User: The target is large ribosomal subunit protein uL18 from Fokinia, possibly just one domain: MINRKRRAARTRVRMKLHNKSNRMRMTVFISNCHIYSQVIDDTSGNVLLAASTLSMKADSSSKPNYSNAACAVRLGQEIAKKCKEASIEKIIFDKGAKRYHGVVKAFAESARSSGLDF
My starting nanobody, numbered sequentially along the chain, is: QVQLVESGGGLVQAGGSLRLSCAASGRTSSIFAMGWFRQAPGKEREFVAVVLWSYGFTDYAHSVKGRFTISRDNAKNTVYLQMNSLKPEDTAVYYCAVESADNTRGGFDYWGQGTQVTVSS

Folding the sequences together gives this model.
Amino acid sequence: MINRKRRAARTRVRMKLHNKSNRMRMTVFISNCHIYSQVIDDTSGNVLLAASTLSMKADSSSKPNYSNAACAVRLGQEIAKKCKEASIEKIIFDKGAKRYHGVVKAFAESARSSGLDF
Amino acid sequence: QVQLVESGGGLVQAGGSLRLSCAASGRTSSIFAMGWFRQAPGKEREFVAVVLWSYGFTDYAHSVKGRFTISRDNAKNTVYLQMNSLKPEDTAVYYCAVESADNTRGGFDYWGQGTQVTVSS
């Protein structure tokens, strides 16, 4: 009886810990040529915000490739600005199976430096 | 390796609506993104809307946000652009485009022939 009650209490605590994430999830998708990001509310499944390098002006480049560190920095600033405008400060960064380096790192560090907490 | 066939363009009065369609065929398993671009006379081609094929991500140019909606039917390999509250400045040739997952050249690597949209005042 006592061991069963203690086991049940631990299960409830673990369930609360798993259910207490209030952070939105910021994803990054990287193609060979572009970077795309969205901020998702996983409890509703709704996409709250999106940004991509497709909105950047392709001014002087004859071979536009926006999947690079400089564009990742600019996109990180943009998504963080959109988050601030929507009163979103705390997020979980979801890089998927990507390694934390290069374009992924540049994007994430820029978003963090621009005010996102993750 | 991917062919794109656009339809739905035409002449419409300001304030009206049009729906563009683009059917993809060929090596459609390689599609990463599909989108719409437009080019008005004397202007550079500009981004209008995009959808990522596997993720449901969508994004829009600022000038069309709230008026245009991109959607997809993955079973038919087709993307749609619903254009509402059309303005004369929306007059352009609209191009459907695909970015393939194995694209190494930059930009979108497959393009349709374009469909003319003309918005009269």
Where does it sit?

Advisor: On a target surface formed by strand residues F29, Y36 to Q38 and A50 to S52, helix residue L54, and loops carrying S31 to H34 and P64. Every structure and binding effect here is a computational prediction, not a measurement.

User: Would ordering F57M give me a better binder than I have now?

Advisor: Yes, a better one is predicted. In CDR2, phenylalanine lies against target Y36, S37, Q38 and A50. Methionine gives up A50 but reaches F29, perhaps because a flexible chain fits between the target's aromatic rings more easily. The substitution carries forward.

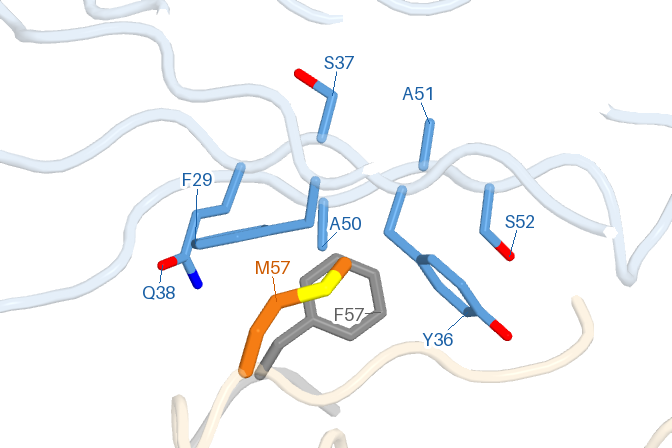
F57M near target F29, Y36 and Q38, with the old side chain gray, the new one orange and target residues blue. Throughout, dashed lines are the polar contacts of just the one model drawn; a bond that most other predictions lack is treated as absent in the text.

User: So if I then introduce D59W, R105E and F108N, does binding go down?

Advisor: No, predicted binding goes up, and the pose shifts. In CDR2, D59 hydrogen-bonds to target S52. Tryptophan instead spreads across target Y36 to Q38 and A50 to S52, hydrogen-bonding to the S37 and A51 backbones. In CDR3, R105E removes a positive charge near target K63, while F108N trades target H34 and L54 for C33. The broad tryptophan contact is a plausible cause, though this trial cannot separate the three. All are kept.

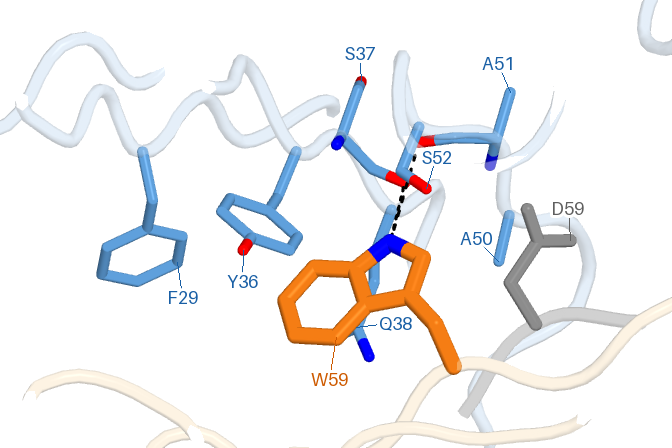
D59W beside target Y36 to Q38 and A50 to S52.

User: What are F32L, L52I and D102N likely to do to binding?

Advisor: Likely diminish it greatly, with no reliable pose predicted. In the best design so far, CDR1's F32 touches target S31 and Y36, CDR2's L52 meets F29 and Y36, and CDR3's D102 only grazes N32. Reshaping two hydrophobic neighbours of target Y36 may spoil the fit. None is kept.

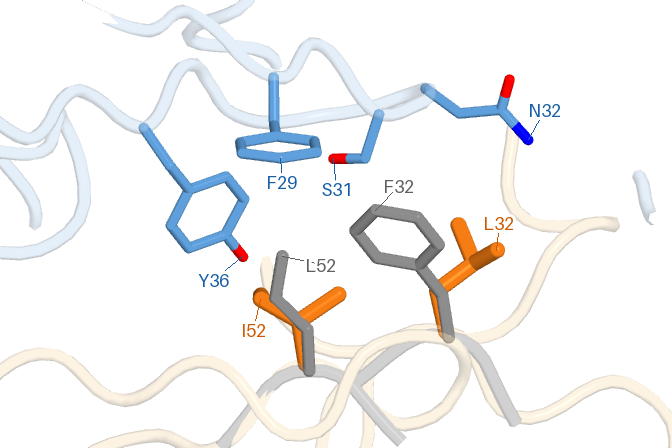
L52I and F32L, overlaid on the earlier pose, near target F29, S31 and Y36.

User: Suppose M57F, D102Y and N108F were present. Would this become a poorer binder?

Advisor: Yes, a poorer one by prediction, so they are dropped. Binder position 57 touches target F29 either way, 102 still only brushes N32, and F108 recovers H34 and L54. Elsewhere, the binder's framework loses contacts with target K57 and S60, which might outweigh that recovery.

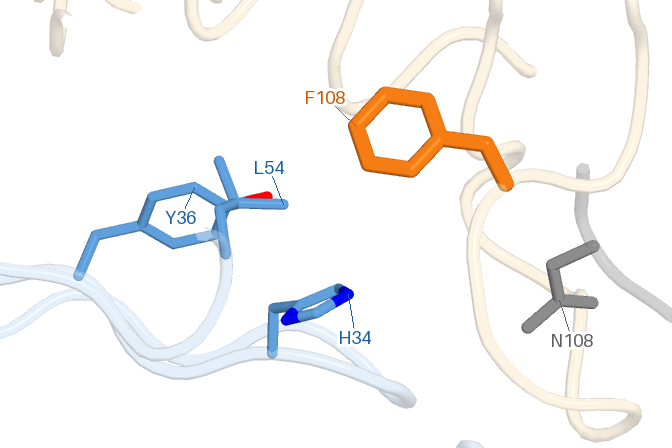
N108F near target H34, Y36 and L54, with the old binder overlaid on the new pose.

User: Should the combination of F32I, L52I and T58I be avoided?

Advisor: Yes, predicted binding drops sharply, and the model cannot place the binder with confidence. CDR2's T58 hydrogen-bonds to target Q38 through its backbone, which isoleucine could in principle do too. That makes the altered packing of binder positions 32 and 52 around target Y36 more suspect.

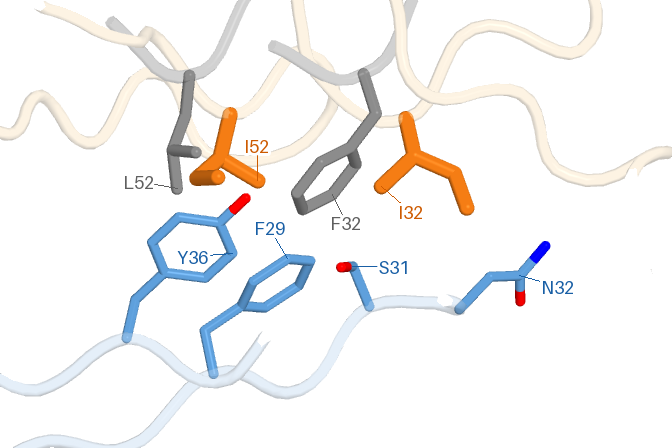
F32I and L52I near target F29, S31 and Y36.

User: Would ordering V50P, L52I and W59Y give me a better binder?

Advisor: No, a far worse one is expected, with no trustworthy pose. All three alter CDR2 contacts: V50 with target L54, L52 with F29 and Y36, and W59 with the strands. Proline may distort the binder's backbone, and tyrosine offers less surface than tryptophan.

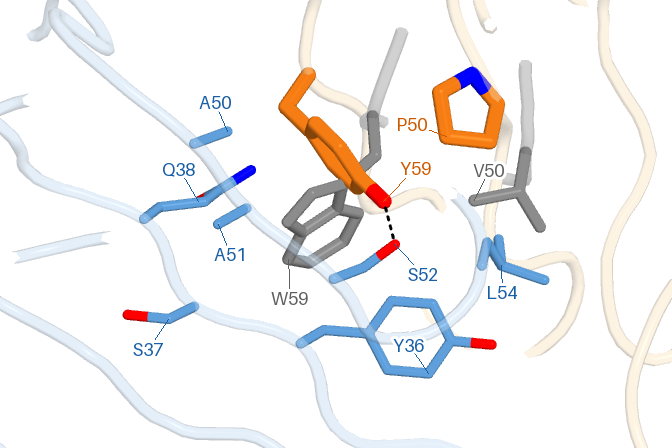
W59Y and V50P near target Y36 to Q38, A50 to S52 and L54.

User: If I introduce L52Y, S54W and D102T, does binding go down?

Advisor: Yes, it is predicted to fall steeply, leaving the pose uncertain. Binder L52 sits against target F29 and Y36, and the backbone of binder S54 hydrogen-bonds to target K5. Two bulky rings may crowd this part of CDR2, while binder position 102 has little contact to lose.

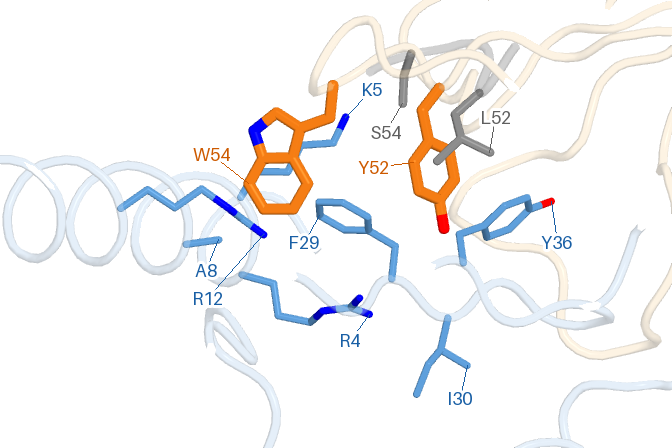
L52Y and S54W near target K5, F29 and Y36.

User: What are L52R, A101R and D109V likely to do?

Advisor: Likely weaken binding severely, as no dependable pose emerges. L52R puts a charge where leucine meets the target's aromatic rings. In CDR3, A101R enlarges a residue whose backbone bonds to target N32, and D109V removes the acid that pairs with target K57. The added positive charge may also suit this lysine-bearing site poorly.

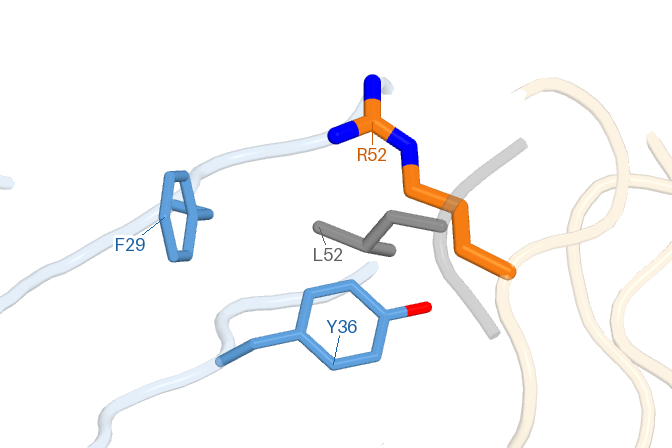
L52R beside target F29 and Y36.

User: Suppose N108K were present. Would this become a poorer binder?

Advisor: No, it is predicted to be about as good as before. Binder N108 rests on target C33, which lysine only skims. Elsewhere, binder V50 gains target Y36 and binder E44 loses its bond to target S60. Neither polar residue at 108 seems to contribute much, and asparagine stays.

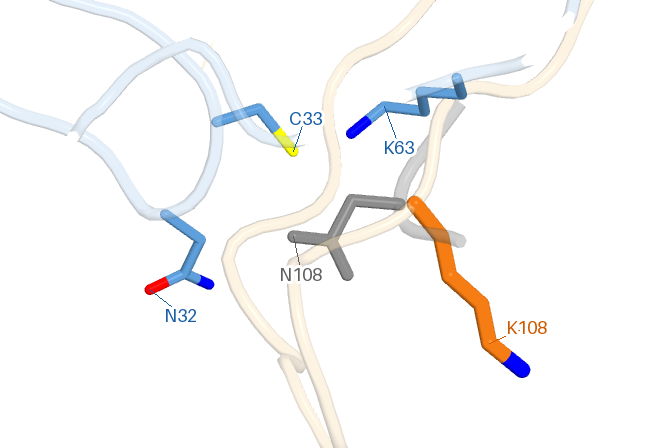
N108K near target N32, C33 and K63.

User: Should F32Y be avoided?

Advisor: No, it boosts predicted binding and joins the best design so far. This CDR1 ring keeps its contact with target S31 but loses Y36, and binder E44 loses its bond to target S60. A hydroxyl may suit the polar loop nearby, but the contacts do not explain the gain.

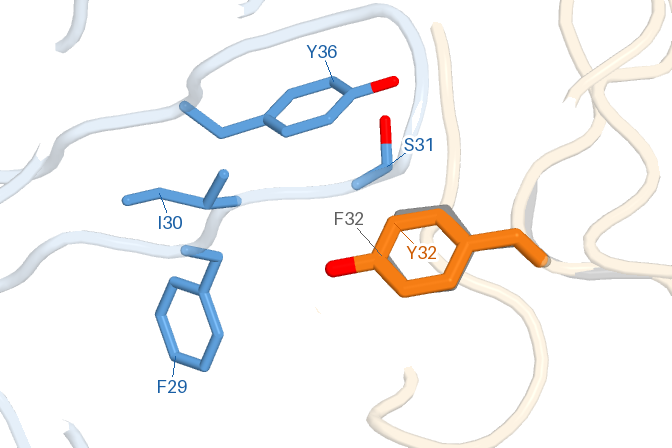
F32Y near target F29, I30, S31 and Y36.

User: Would ordering S54G give me a better binder?

Advisor: No, a worse one is predicted, so serine stays. In the current design, this CDR2 position has no lasting target contact with either residue, and binder Y32 even gains target Y36. Glycine may make the loop too flexible, though the contacts offer no explanation.

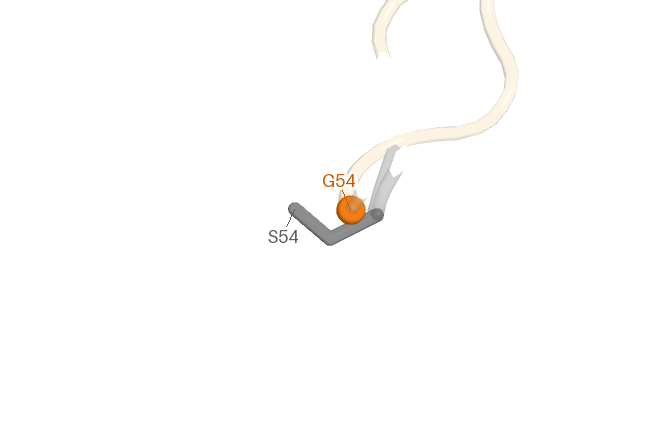
S54G, with no target residue close enough to be drawn.

User: So if I introduce A33I, L52H and T58S, does binding go down?

Advisor: Yes, modelled binding drops a long way. CDR1's A33 grazes target Y36, whereas isoleucine reaches F29. Binder H52 keeps target F29 but loses Y36, and S58 preserves the backbone bond to target Q38. Binder W59 also loses target S37, A50 and its bond to A51, suggesting that changes near the aromatic pair unsettle the strand contacts.

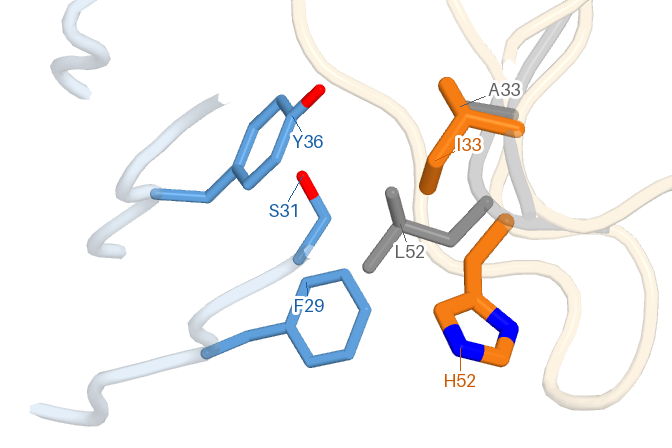
L52H and A33I near target F29, S31 and Y36.

User: What are G56N, T58S and N108F likely to do to binding?

Advisor: Likely enhance it, and all three carry forward. CDR2 position 56 makes no stable contact before or after, and S58 retains the backbone bond to target Q38. Binder N108 only brushes target C33 and K63, whereas phenylalanine settles against H34 and L54, and binder N103 gains a backbone bond to target N32. That hydrophobic packing may help, but N108F also appeared in a trial that fared worse, so it cannot take the credit alone.

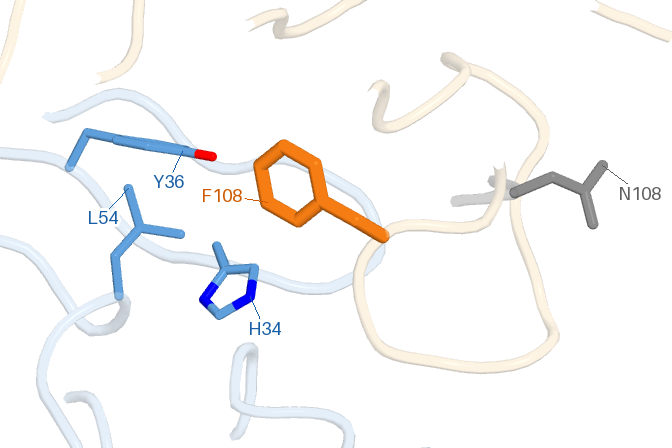
N108F beside target H34, Y36 and L54, with the old binder overlaid on the new pose.

User: Suppose Y32F, M57F and W59D were present. Would this become a poorer binder?

Advisor: Yes, a much poorer one is predicted. These starting residues pick up contacts: binder F32 with target Y36, and binder F57 with target Y36, S37 and A50. But D59 withdraws to target A50 to S52, giving up tryptophan's reach across F29 and Y36 to Q38. The bond from binder S58 to target Q38 and the salt bridge from binder E44 to target K57 also vanish. The extra phenylalanine packing apparently cannot compensate.

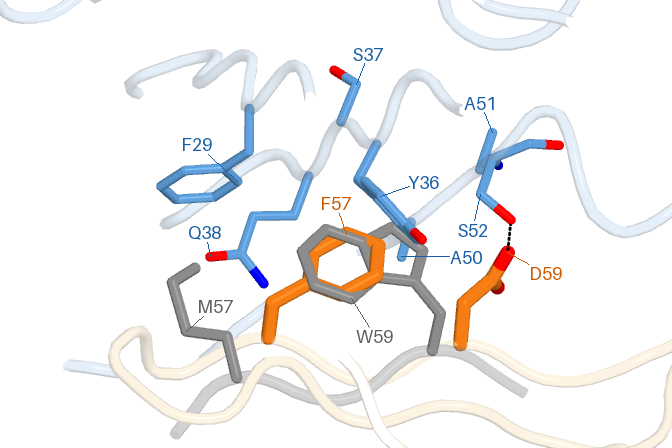
W59D and M57F near target F29, Y36 to Q38 and A50 to S52.

User: Should E105Y be avoided?

Advisor: Not necessarily; it is predicted to be neutral. Either side chain at this CDR3 position only grazes target K63, suggesting that a negative charge is not essential here. Binder E44 loses its salt bridge to target K57 without evident cost. Glutamate stays.

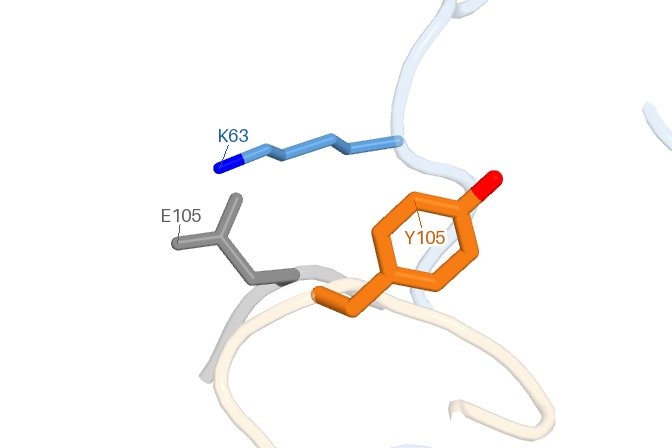
E105Y beside target K63.

User: Would ordering Y32D, G106W and G107I give me a better binder?

Advisor: No, the prediction is far worse, with no credible pose. Y32D removes the ring that lies against target S31. In CDR3, G106 skims target C33 and P64, while G107 bonds to P64 backbone to backbone. Bulky side chains may prevent that close approach.

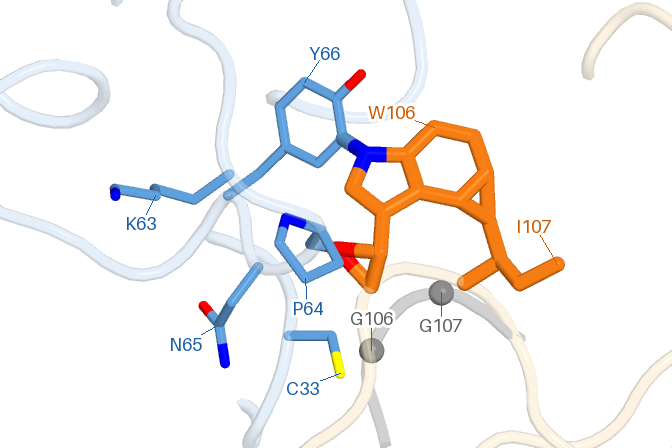
G106W and G107I near target C33, K63 and P64.

User: Which design comes out best overall?

Advisor: The one carrying F32Y, G56N, F57M, T58S, D59W and R105E, with F108 restored: QVQLVESGGGLVQAGGSLRLSCAASGRTSSIYAMGWFRQAPGKEREFVAVVLWSYNMSWYAHSVKGRFTISRDNAKNTVYLQMNSLKPEDTAVYYCAVESADNTEGGFDYWGQGTQVTVSS
It is predicted to bind far better than the starting design, with a confidently modelled interface.

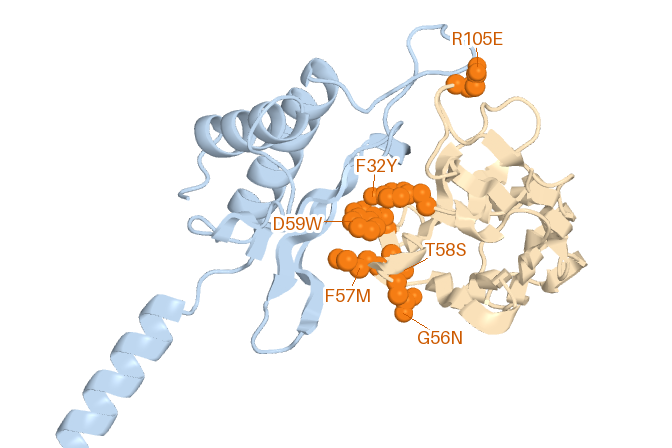
The final complex, with the target pale blue, the binder pale orange and side chains that differ from the start as orange spheres.

User: What does this target want from a binder?

Advisor: The predictions favor broad, mostly hydrophobic coverage of the target's strands by CDR2. That means a large ring at binder position 59, where tryptophan both packs and hydrogen-bonds, flexible methionine at 57, and leucine at 52 against target F29 and Y36. Every trial replacing L52 fares far worse, although it is never changed alone.

Around that core, the favored design has tyrosine at 32 beside target S31, Y55 on target F29, and hydrophobic F47, V50 and F108 around target L54. Binder E99 hydrogen-bonds to target S31, C33 and Y36, while the backbones of binder residues 58, 101, 103 and 107 bond to target Q38, N32 and P64. Position 105 tolerates glutamate or tyrosine.

The predictions argue against glycine at binder position 54. Less certainly, since these changes come in groups, they disfavor replacing L52, shrinking W59, losing the ring at 32, and adding bulk at G106 and G107.